# Mutating an antibody Fv against a Pam3 gp18-like protein

The starting design is an antibody Fv modelled against a cyanophage baseplate Pam3 plug gp18 domain-containing protein from Hyphomicrobiales. Its heavy chain (HC) covers the target's N-terminal strand, and its light chain (LC) meets the neighboring loops. All structures and binding changes here are computed, not measured in the lab.

Target: MSSYEIPIIDVPYQRLKTFLNGVDVALSLNWNDWLGRWSLDVEIDDETRVAGLRLVPGTDLVAGFNLGIGRLVLVDWAGRGGNPGRADLPSGTFRLISMA

Starting design: VH: QVQLVQSGAEVKKPGASVKVSCKASGYTFTKYDMHWVRQAPGQGLEWMGRIFVVEGIPKYAPRLQDRVTMTRDTSTSTVYMELSSLRSEDTAVYYCARGGGVLKPSLDVWGQGTTVTVSS VL: DVVMTQSPLSLPVTLGQPASISCKSSQSLVQLFGLSSLNWFQQRPGQSPRRLIYKISNRDSGVPDRFSGSGSGTDFTLKISRVEAEDVGVYYCMQELVYTLTFGQGTRLEIK

Numbering runs sequentially along each chain, and residues without HC or LC belong to the target. HC F52, HC V54, HC E55 and HC I57 line the stretch from Y4 to I9, while HC V102 lies across S3, Y4, E5 and I97. LC L35 rests against W77, and LC Y99 bridges E5 and the turn around S91.

## HC F to M at position 52, HC V to S at 102, LC Y to S at 99

HC F52 covers E5 and P7, HC V102 lies along the first strand, and LC Y99 hydrogen-bonds to E5. The variant is computed to be strongly unfavorable and cannot be placed reliably. Losing two rings and a valine probably strips the packing around E5.

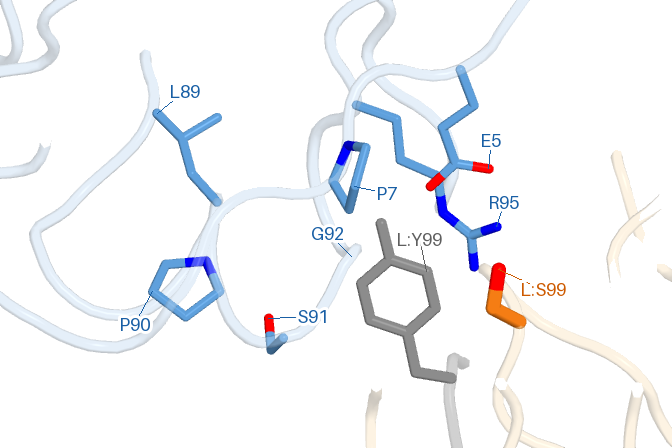
LC Y to S at position 99 on the earlier pose, near E5 and S91 (old side chain gray, new orange, target blue). Each close-up shows one of several predicted models, with close polar atoms joined by dashes; the description keeps to bonds found in a majority of the models.

## HC F to H at position 52, HC E to K at 55, LC Q to G at 31

HC F52 touches E5 and P7, HC E55 hydrogen-bonds to Y4 and T18, and LC Q31 grazes W77. The computed effect is strongly unfavorable, with no dependable pose. A polar ring and a lysine may suit the surface around P7 poorly.

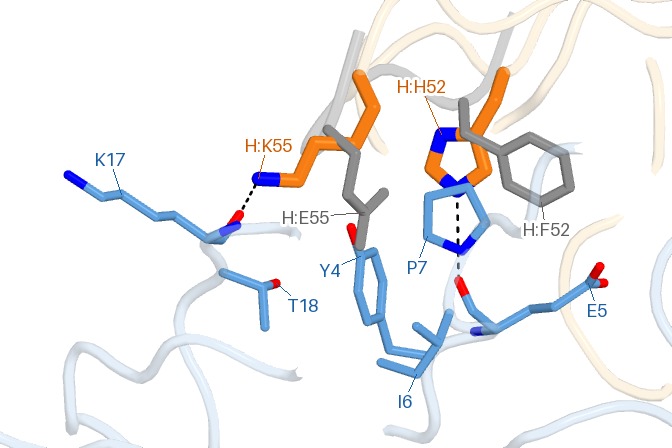
HC E to K at position 55 and F to H at 52, near Y4, P7 and T18.

## HC R to Y at position 50, HC E to T at 55

HC R50 sits near the similarly charged R95, and HC E55 reaches Y4, P7 and T18. This pair is computed to be strongly unfavorable, leaving the docking uncertain. Any relief of charge repulsion seems outweighed, perhaps by tyrosine's bulk or threonine's short reach.

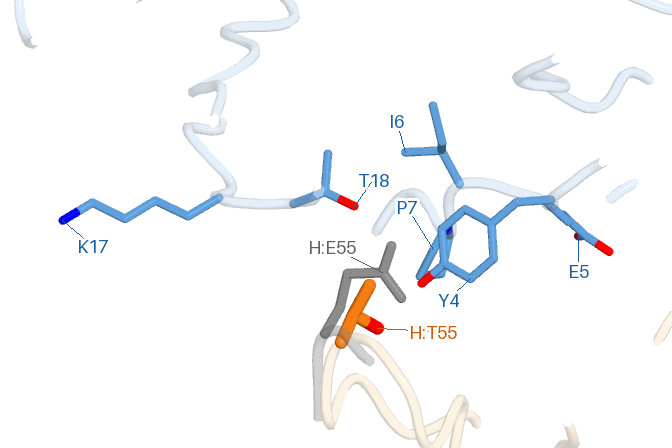
HC E to T at position 55 on the earlier pose, near Y4 and T18.

## HC E to K at position 55, LC Q to G at 31, LC L to Y at 32

HC E55 bonds to Y4 and T18, LC Q31 brushes W77, and LC L32 touches G79. The variant is computed to be unfavorable. HC K55 bonds to the K17 backbone, while LC Y32 meets V75 and the W77 backbone. These gains apparently fail to offset HC V54 leaving Y4 and HC V102 leaving S3.

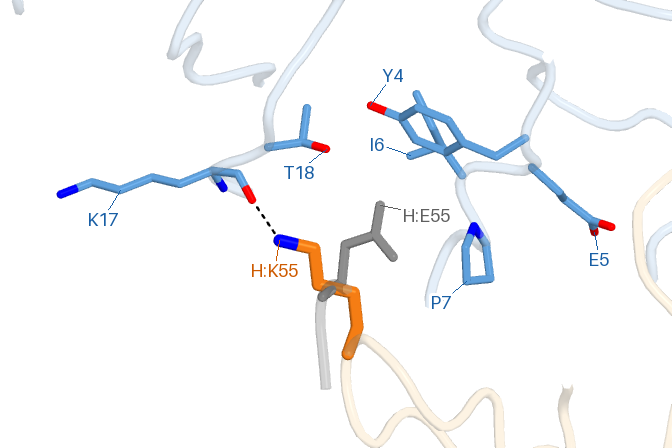
HC E to K at position 55, near Y4, K17 and T18.

## LC L to I at position 35, LC S to A at 36, LC E to R at 96

LC L35 contacts W77, LC S36 has no consistent partner, and LC E96 skims W77 and R95. Computed to be favorable, this becomes the best design so far. LC I35 lets go of W77, but LC R96 lies against it and adds a backbone hydrogen bond, and LC Y99 pairs backbones with S91. Those bonds may explain the gain, though no mutation is isolated.

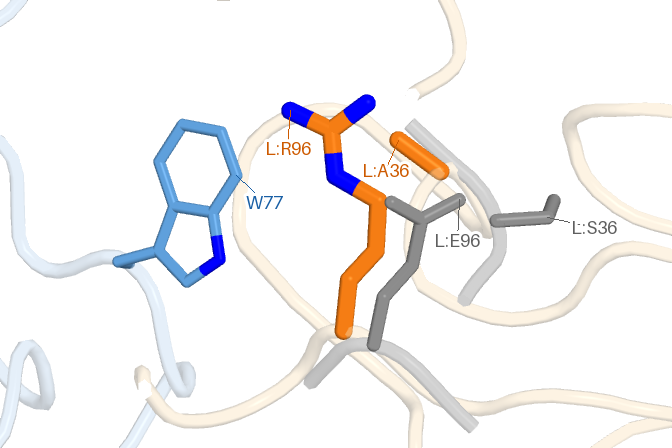
LC E to R at position 96 and S to A at 36, with W77.

## HC K to I at position 31, HC K to M at 59, LC Y to I at 99

HC K31 touches Y4, HC K59 bonds to the I8 and P90 backbones, and LC Y99 links E5 to S91. The prediction is strongly unfavorable and yields no trustworthy complex. Methionine and isoleucine cannot make the side-chain hydrogen bonds, a plausible cause.

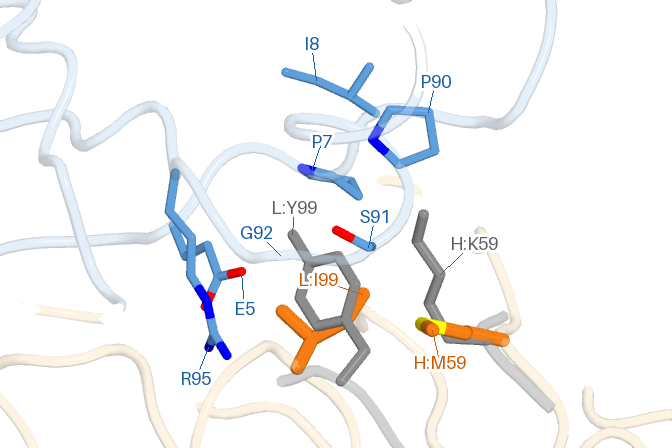
LC Y to I at position 99 and HC K to M at 59 on the earlier pose, near E5, I8 and P90.

## HC E to L at position 55, LC I to L at 35

HC E55 touches P7 and bonds to T18, while LC I35 makes no lasting contact. The pair is computed to be favorable and is carried forward. HC L55 settles against Y4 and I6, and both LC L35 and LC A36 pair backbones with W77. Hydrophobic burial and backbone pairing appear to outweigh a lost salt bridge between HC R50 and E5.

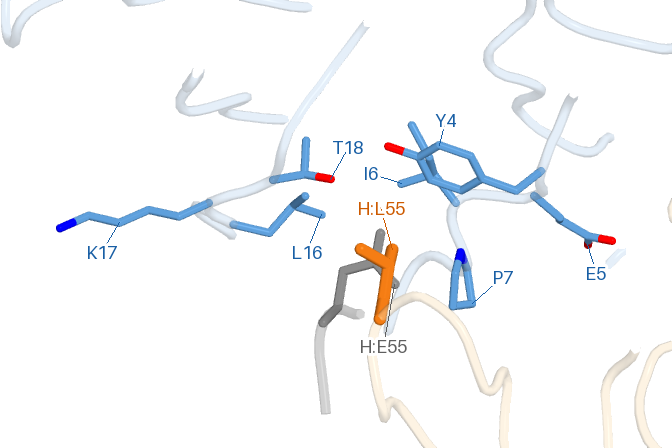
HC E to L at position 55, near Y4, I6 and T18.

## HC R to W at position 50, HC V to W at 54, HC L to F at 55

HC R50 neighbors R95, HC V54 touches Y4, and HC L55 covers Y4 and I6. The three aromatics are computed to be strongly unfavorable, and no clear pose emerges. Together they probably overcrowd CDR-H2.

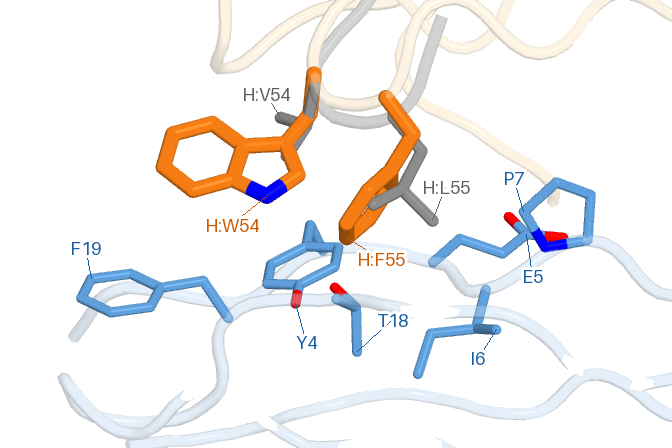
HC L to F at position 55 and V to W at 54 on the earlier pose, near Y4 and I6.

## HC K to V at position 59, HC V to M at 102

HC K59 bonds to the I8 and P90 backbones, and HC V102 contacts S3, Y4 and I97. The computed result is strongly unfavorable, with the placement unresolved. Valine cannot replace lysine's bonds, and methionine may be too long for its site.

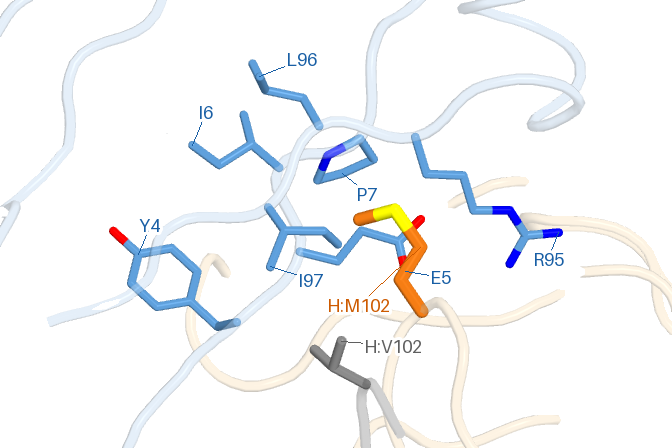
HC V to M at position 102 on the earlier pose, near Y4 and I97.

## LC A to M at position 36, LC L to F at 97

LC A36 pairs with the W77 backbone, and LC L97 leans on A78. Enlarging both is computed to be strongly unfavorable. There is no reliable pose to inspect, but extra bulk could push the light chain off this loop.

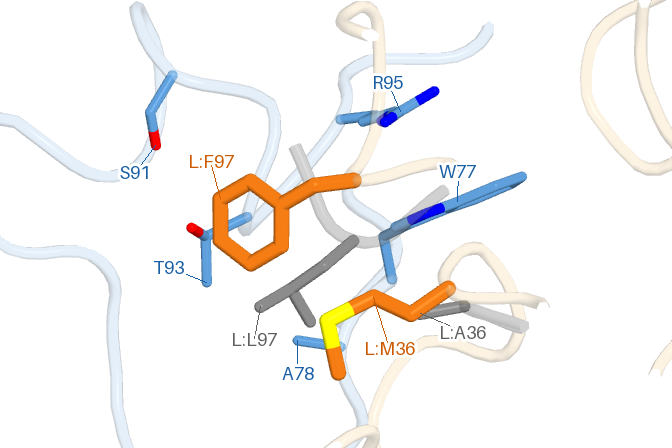
LC L to F at position 97 and A to M at 36 on the earlier pose, near W77 and A78.

## HC V to P at position 54, HC L to E at 55

Both original residues touch Y4, and HC L55 also reaches I6. The variant is computed to be strongly unfavorable. HC P54 finds no stable contact, HC E55 returns to P7 and T18, and LC L35 and LC A36 lose their W77 bonds. Glutamate may draw the Fv back toward its earlier seating.

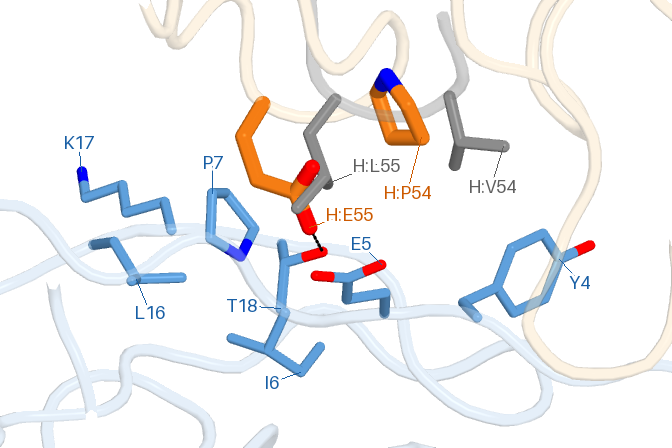
HC L to E at position 55 and V to P at 54, near Y4, P7 and T18.

## LC Q to H at position 31, LC A to D at 36, LC R to M at 96

LC Q31 rests on A78 and G79, while LC A36 and LC R96 bond to W77 through their backbones. The computed change is strongly unfavorable. LC H31 gains a bond to the W77 backbone, but LC positions 35, 36 and 96 lose theirs, probably a poor exchange.

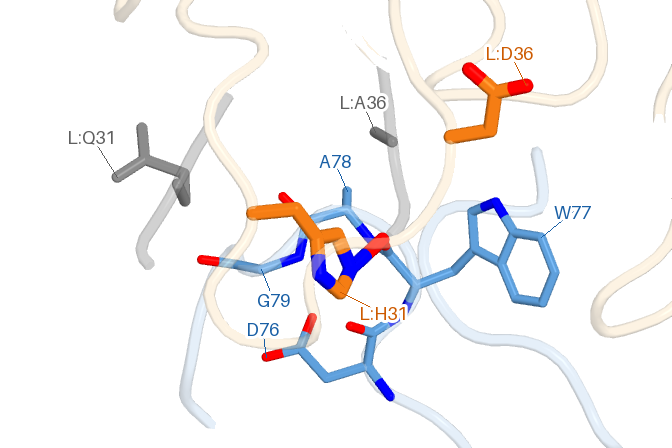
LC Q to H at position 31 and A to D at 36, near D76 through G79.

## HC F to H at position 52, LC L to T at 97

HC F52 lies over E5 and P7, and LC L97 meets A78. These mutations are computed to be strongly unfavorable, without a credible docking. Both add polarity, which may weaken packing on each side of the interface.

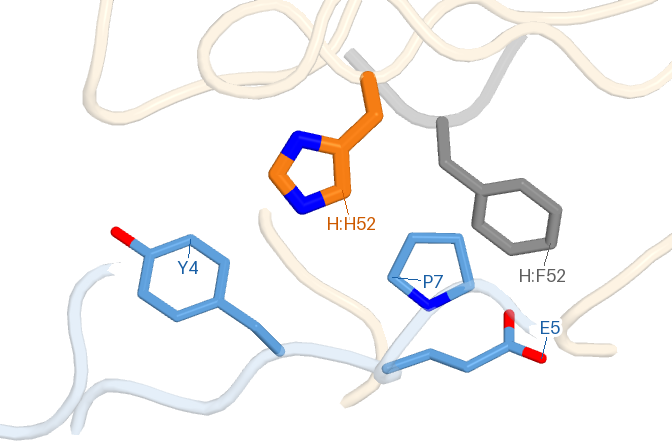
HC F to H at position 52, near Y4, E5 and P7.

## HC V to P at position 54, LC R to E at 96

HC V54 touches Y4, and LC R96 holds W77. The combination is computed to be favorable and becomes the best design so far. With HC L55 beside it, HC P54 reaches M1 and Y4. LC E96 keeps the W77 contacts despite the charge reversal, and LC L97 adds a backbone bond there. The added contacts likely help, though either mutation could be responsible.

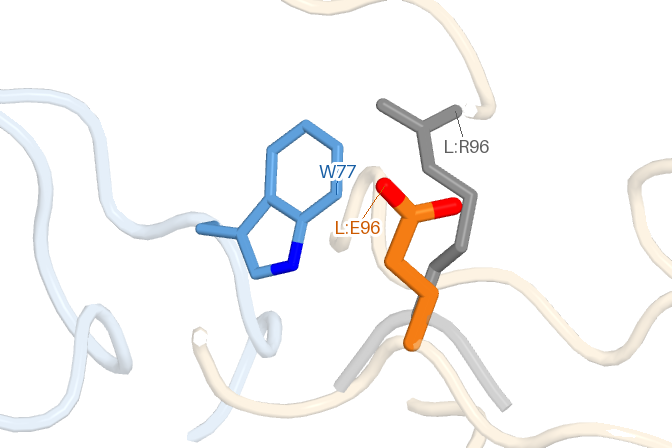
LC R to E at position 96, with W77.

## HC L to K at position 55, LC L to G at 97

HC L55 covers Y4 and I6, while LC L97 touches A78 and bonds to W77. Replacing both leucines is computed to be strongly unfavorable and leaves the pose in doubt. Presumably lysine brings charge to a nonpolar patch while glycine loosens CDR-L3.

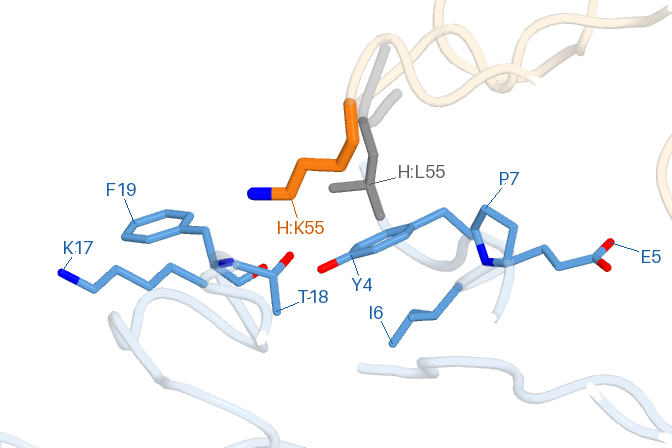
HC L to K at position 55 on the earlier pose, near Y4 and I6.

## HC V to L at position 102, HC K to R at 104, LC L to T at 97

HC V102 contacts S3, Y4 and I97, HC K104 grazes W77, and LC L97 engages W77 and A78. The prediction is strongly unfavorable. HC L102 trades Y4 for W77, HC R104 has no persistent contact, and LC T97 moves its backbone bond to R95. HC P54 also leaves Y4, suggesting a shifted interface.

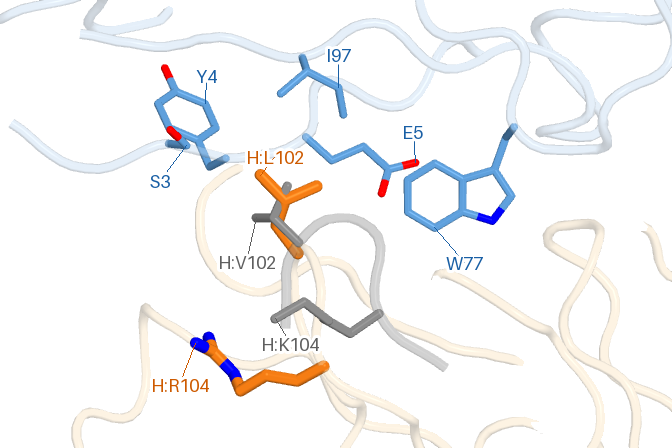
HC V to L at position 102 and K to R at 104, with Y4, W77 and I97.

## HC V to L at position 102, LC L to T at 97

HC V102 again starts against S3, Y4 and I97, and LC L97 against W77 and A78. This too is computed to be strongly unfavorable, so the previous loss does not require HC R104. Both new residues repeat their contact changes, and HC P54 and HC L55 leave Y4. Uncovering that tyrosine is a likely cost.

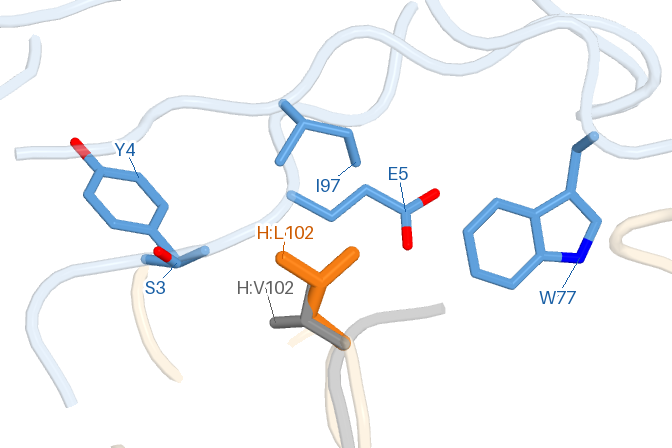
HC V to L at position 102, near S3, Y4, W77 and I97.

## The final design and what the target wants

The overall best carries HC V to P at position 54, HC E to L at position 55 and LC S to A at position 36, with LC positions 35 and 96 back at their starting residues. It is computed to be far more favorable than the start, with a confidently predicted interface.

Final design: VH: QVQLVQSGAEVKKPGASVKVSCKASGYTFTKYDMHWVRQAPGQGLEWMGRIFVPLGIPKYAPRLQDRVTMTRDTSTSTVYMELSSLRSEDTAVYYCARGGGVLKPSLDVWGQGTTVTVSS VL: DVVMTQSPLSLPVTLGQPASISCKSSQSLVQLFGLASLNWFQQRPGQSPRRLIYKISNRDSGVPDRFSGSGSGTDFTLKISRVEAEDVGVYYCMQELVYTLTFGQGTRLEIK

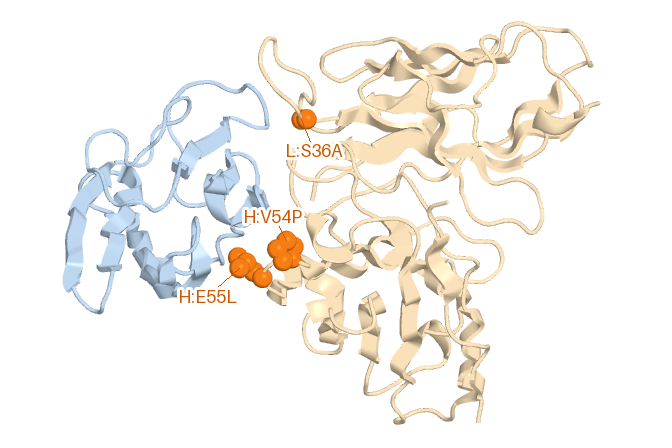
The final complex, target pale blue and binder pale orange, with side chains that differ from the start as orange spheres.

Along the target's first strand, the predictions favor moderately sized nonpolar side chains around Y4: HC L55, HC P54 beside it, and HC V102. At the W77 loop they favor backbone hydrogen bonds from LC positions 35, 36, 96 and 97, with leucines at 35 and 97 and a small residue at 36. Either glutamate or arginine fits at LC position 96.

The favored designs all keep HC F52 over E5 and P7, HC K59 bonded to the I8 and P90 backbones, and LC Y99 between E5 and S91. Because mutations come in groups, these individual preferences are inferences. The predictions argue against removing those rings or that lysine, putting charge at HC position 55, crowding CDR-H2 with aromatics, or changing the size of HC V102 and LC L97.